# Designing a minibinder against an archaeal HpyO domain protein

An exposed aromatic ring favors a nonpolar neighbor, whereas a charged group needs water or a polar partner. A binder had to accommodate both at this site, where phenylalanines and a tryptophan shared the surface with acidic residues and arginines. The target was an archaeal FAD-dependent urate hydroxylase HpyO FAD/NAD(P)-binding domain-containing protein.

Target sequence: MRVAILGSSISALEYGHKILDKTSSAQVTVYTEDAEVGFPETSFSEEVVLSDALHSIPDNWYTSIPTGIDRNSPSRTAAFWLCKAMAIQLTCRGARFLLRTRILEIDEDRCEISFRGGGLVGSGVDSYDVLSDFRGARAMKPLDGSFRRTNRE

Starting 93-residue minibinder: SMEEVRKEMEELGKLMKKLKPNPDEPTFADYYHARLVTLLDWYKNAETKKEKEELAKEIQEAVEKLKESASPEEREIVEKVEKLFKKVVEENS

Each design was made from the running best, initially this minibinder. All structures, and whether each change helped or hurt binding, were computed and never checked by experiment.

## Design 1: p.Tyr32Asp and p.Trp42Leu

In binder helix 2, Tyr32 had no steady target contact, while Trp42 lay against target Glu33, Arg100, Thr101, Arg102 and Arg116. Predicted binding was far weaker, and no reliable bound arrangement emerged. Losing the broad indole ring was a plausible cause, although the changes were not separated.

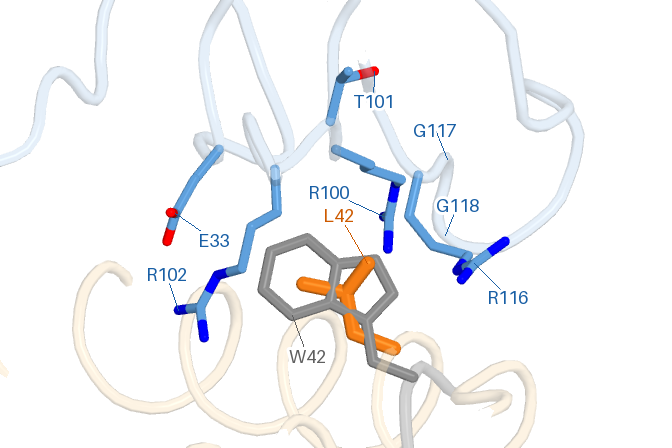
p.Trp42Leu, with the old side chain gray, the new one orange, and target residues including Arg100 and Arg102 blue. Only one of the repeated predictions is pictured each time, with dashes for its possible hydrogen bonds; the text counts only contacts that most of the models share.

## Design 2: p.Pro26Lys and p.Phe28Glu

Binder loop residue Pro26 touched target Phe39 and Phe80, and Phe28 in helix 2 touched target Arg76. This design scored above the start and became the running best. Lys26 kept both aromatic neighbors and added a salt bridge to target Glu36, while binder Glu28 and Tyr31 met target Phe44. Lysine's hydrocarbon stem and charged tip may have suited this mixed patch, but either change could have supplied the gain.

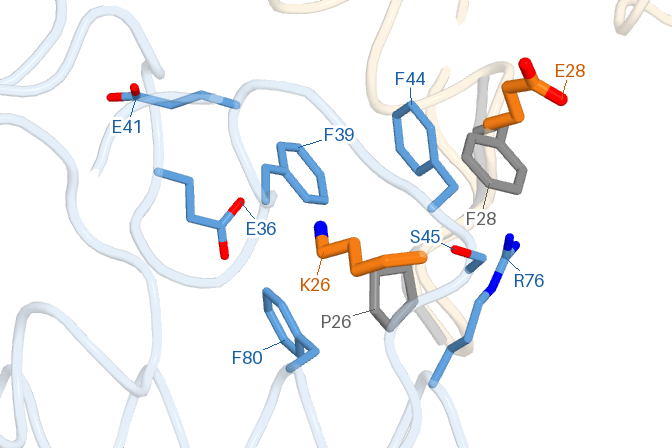
p.Pro26Lys and p.Phe28Glu with target Glu36, Phe39, Phe44, Arg76 and Phe80.

## Design 3: p.Lys26Ile and p.Trp42Arg

Binder Lys26 contacted target Glu36, Phe39 and Phe80; Trp42, besides its packing, hydrogen-bonded to the backbone of target Arg100. The pair was expected to hurt greatly, and the binder could not be placed with confidence. Isoleucine could form no salt bridge, and the target's arginines may have repelled Arg42.

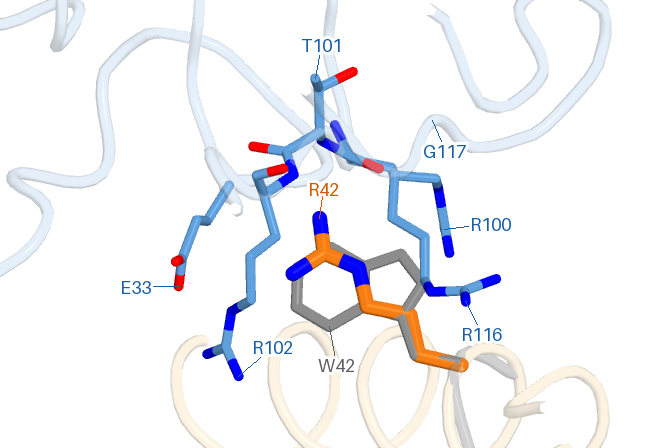
p.Trp42Arg overlaid on the earlier pose, with target Arg100, Arg102 and Arg116.

## Design 4: p.Glu47Asn and p.Leu55Ala

Glu47, in a binder loop, only grazed target Arg116, as Leu55 in helix 3 did target Arg102. The design scored far below the running best and yielded no convincing complex. Such marginal contacts did not explain so large a loss.

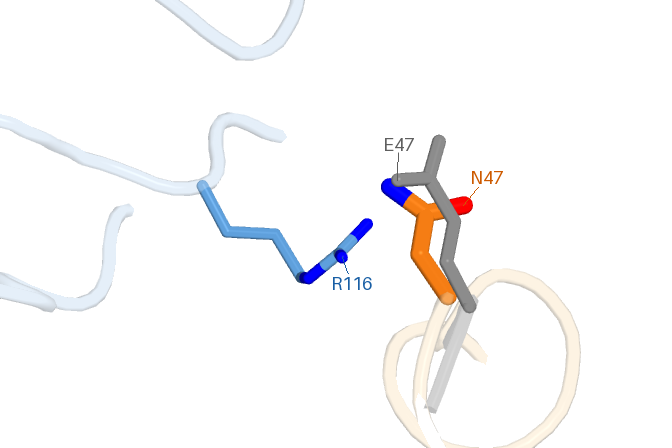
p.Glu47Asn overlaid on the earlier pose, with target Arg116.

## Design 5: p.Trp42Tyr

Binder Trp42 spanned target Glu33, Arg100, Thr101, Arg102 and Arg116. With tyrosine there, the binder was predicted to bind far worse. Tyr42 hydrogen-bonded to the target backbone at Arg100 and Thr101 and touched Arg102, Arg116 and Gly118, but no longer Glu33. Hydrogen bonds apparently could not replace the larger ring's fit.

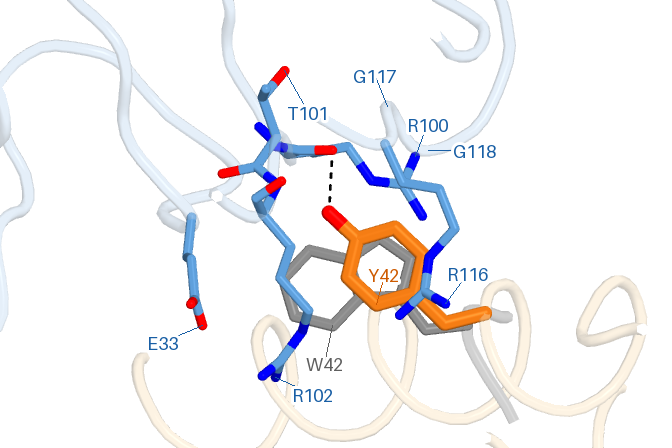
p.Trp42Tyr with target Glu33, Arg100, Thr101, Arg102 and Arg116.

## Design 6: p.Tyr31His and p.Glu51Asp

Tyr31 in binder helix 2 rested on target Phe39 and Phe44, and Glu51 in helix 3 formed a salt bridge with target Arg116. By the model, this design was far less likely to bind, and its placement was uncertain. Poorer aromatic packing or a shorter acid could have been responsible.

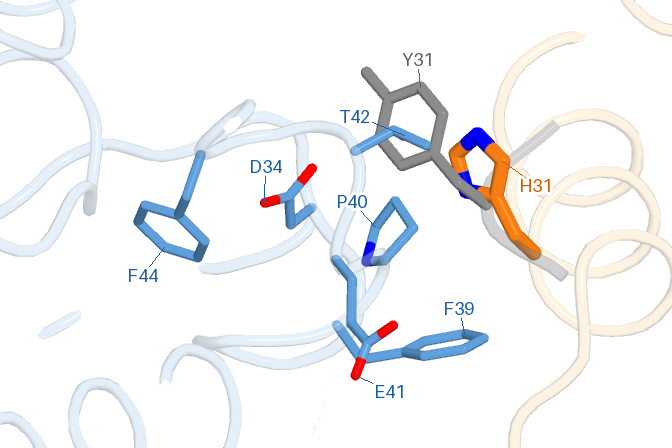
p.Tyr31His with target Phe39, Pro40 and Phe44.

## Design 7: p.Glu51Asp

Here only binder Glu51, the partner of target Arg116, was changed. Predicted binding was far weaker, with no dependable pose. Aspartate kept the charge but was one methylene shorter, suggesting that reach mattered. This change alone could have accounted for design 6.

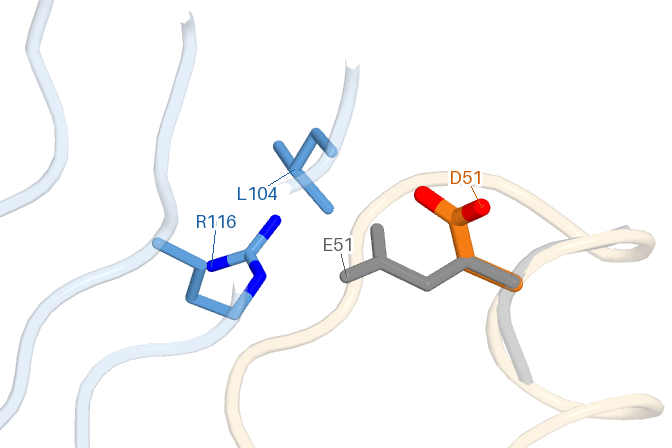
p.Glu51Asp overlaid on the earlier pose, with target Leu104 and Arg116.

## Design 8: p.Glu10Arg and p.Trp42Leu

Glu10 in binder helix 1 had no lasting target contact, whereas Trp42 sat among the target's arginines. The result scored far below the running best. The binder shifted, Leu42 merely brushed target Arg100, and binder Arg35 lost its salt bridge to target Glu33 and its proximity to Arg102. Arg10 found no partner, making the missing indole the likelier cause.

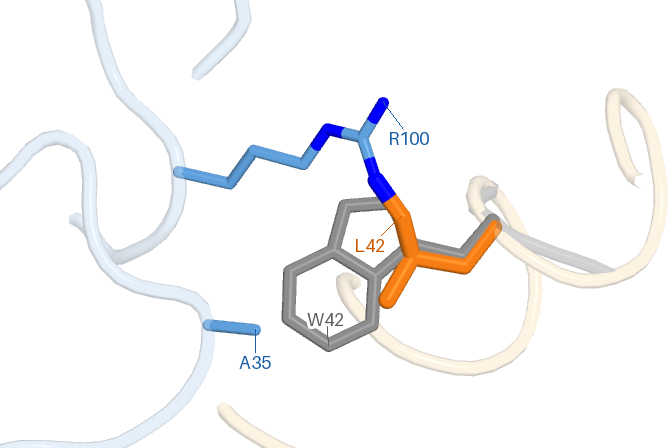
p.Trp42Leu with target Ala35 and Arg100, the old binder overlaid on the new pose.

## Design 9: p.Asn45Asp

Asn45 in binder helix 2 made a backbone hydrogen bond with target Arg116. The change was expected to help and was carried forward. Asp45 had no steady target contact, so contacts did not explain the gain; longer-range attraction to the arginines was one possibility.

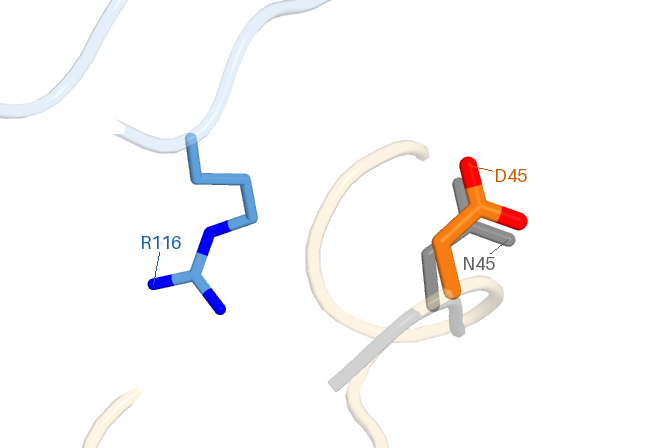
p.Asn45Asp with target Arg116.

## Design 10: p.Ala34Phe and p.Leu55Glu

Ala34 in binder helix 2 lightly touched target Ala35, as binder Leu55 did target Arg102. This design was predicted to bind worse. Yet Phe34 met target Phe39, Glu55 formed salt bridges with target Arg102 and Arg116, and binder Trp42 gained a backbone hydrogen bond to Arg116. Crowding, or the cost of stripping water from glutamate, may have outweighed these additions.

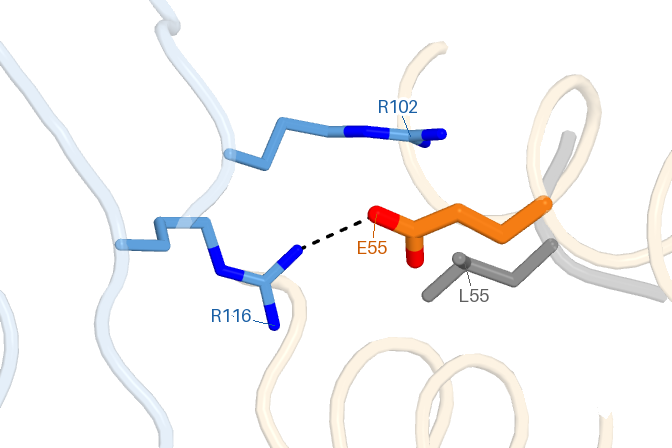
p.Leu55Glu with target Arg102 and Arg116.

## Design 11: p.Glu28Val

Binder Glu28 lay against target Phe44. The valine design scored below the running best. Val28 still touched Phe44, but a hydrogen bond between binder Tyr32 and target Glu41 disappeared. Valine's branched side chain, less suited to helices, may have disturbed the local geometry.

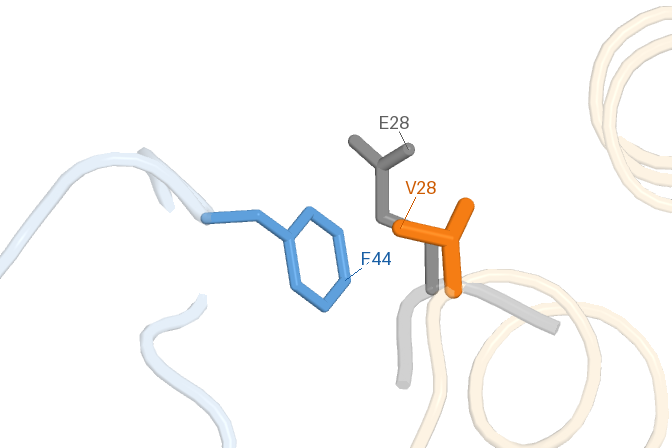
p.Glu28Val with target Phe44.

## Design 12: p.Glu25Asn and p.Leu55Glu

Binder loop residue Glu25 skimmed target Thr77, and Leu55 just reached target Arg102. Predicted binding was weaker. Asn25 had no steady partner, while Glu55 again paired with target Arg102 and Arg116. The repeated decline cast suspicion on Glu55, although it was never tested alone.

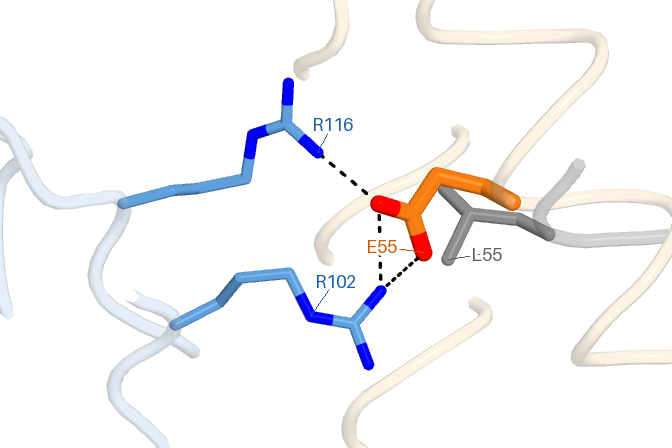
p.Leu55Glu beside target Arg102 and Arg116.

## Design 13: p.Tyr31Lys and p.Leu55Gln

Binder Tyr31 now hydrogen-bonded to target Asp34 and contacted Phe39, Pro40, Glu41 and Phe44; binder Leu55 grazed target Arg102. By the model, the design was less likely to bind. Lys31 retained only Pro40 and Phe44, Gln55 remained marginal, and binder Tyr32 lost its bond to target Glu41. Reduced aromatic packing probably contributed.

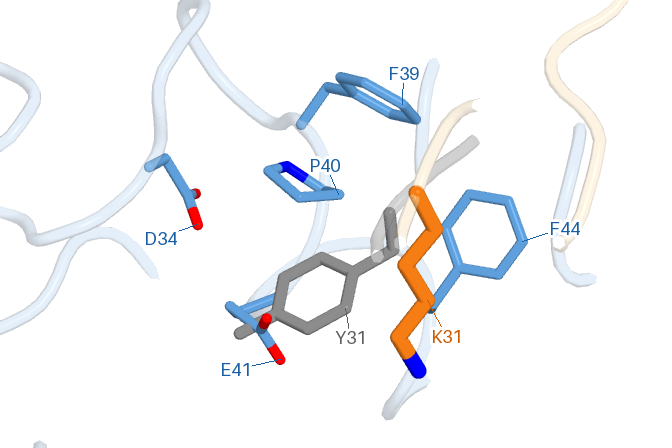
p.Tyr31Lys with target Asp34, Phe39, Pro40, Glu41 and Phe44.

## Design 14: p.Trp42Tyr and p.Glu58Tyr

Binder Trp42 lay against the target's arginine cluster, where Glu58 in binder helix 3 formed a salt bridge with Arg102. The design was predicted to bind far worse and had no well-defined placement. Tyr42 had already been costly alone, so the effect of Tyr58 remained unknown.

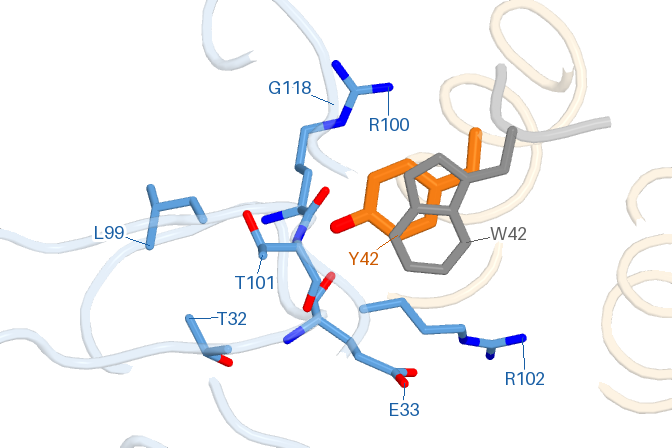
p.Trp42Tyr overlaid on the earlier pose, with target Glu33, Arg100 and Arg102.

## Design 15: p.Asp24Thr and p.Trp42Arg

Binder loop residue Asp24 brushed target Trp81, while Trp42 covered the patch around target Arg100. The pair scored far below the running best, without a credible complex. As in design 3, exchanging indole for a positive charge among arginines was the likely difficulty.

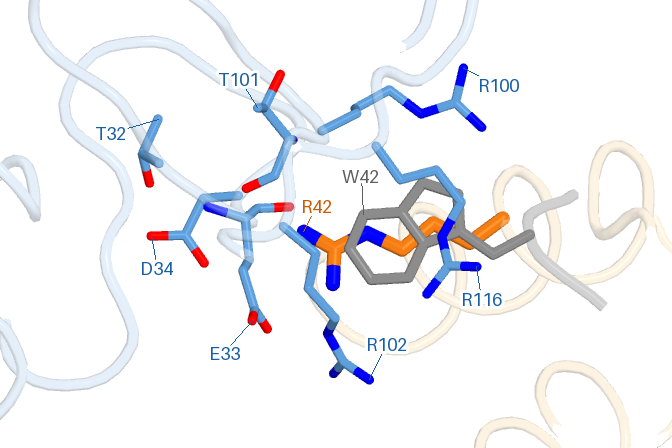
p.Trp42Arg overlaid on the earlier pose, beside target Arg100, Arg102 and Arg116.

## Design 16: p.Leu15Glu and p.Met16Phe

Neither Leu15 nor Met16, in binder helix 1, contacted the target consistently. Predicted binding was stronger, and both changes were kept. The new residues also lacked steady contacts, but binder Asp41 traded its salt bridge with target Arg100 for packing against Gly118 and a hydrogen bond to the Gly119 backbone. Binder Arg6 approached the like-charged Arg100. An adjustment within the helical bundle may have produced the gain indirectly.

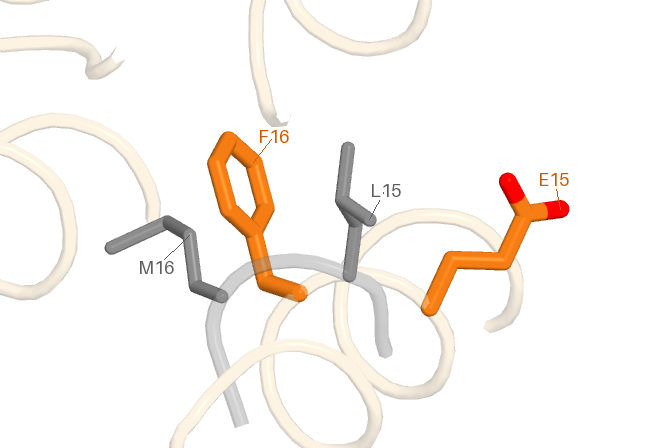
p.Leu15Glu and p.Met16Phe, with no target residue near enough to draw.

## The final design and what the target favored

Design 16 was the overall best and scored far above the start, with a confidently predicted interface. It carried p.Leu15Glu, p.Met16Phe, p.Pro26Lys, p.Phe28Glu and p.Asn45Asp.

Final sequence: SMEEVRKEMEELGKEFKKLKPNPDEKTEADYYHARLVTLLDWYKDAETKKEKEELAKEIQEAVEKLKESASPEEREIVEKVEKLFKKVVEENS

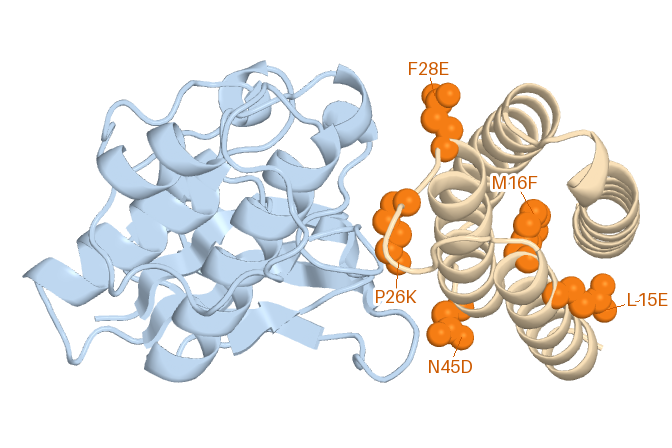
The final complex, with the target pale blue, the binder pale orange, and side chains differing from the start as orange spheres.

At the target's arginine cluster, the predictions favored tryptophan at binder position 42 and a full-length glutamate at 51 to reach Arg116. They also favored aspartate at 45, which made a backbone hydrogen bond to Arg116 in the final model. Binder Arg35 and Glu58 kept salt bridges to target Glu33 and Arg102, respectively, though neither was tested alone.

At the target's aromatic patch, the predictions favored glutamate over valine at binder position 28 and, on evidence from paired changes, tyrosine at 31 and lysine at 26. Away from the interface, they favored Glu15 and Phe16 together.

They argued against a smaller or positively charged residue at 42, a shorter acid at 51 and, less certainly, replacing Leu55, even when the replacement added salt bridges.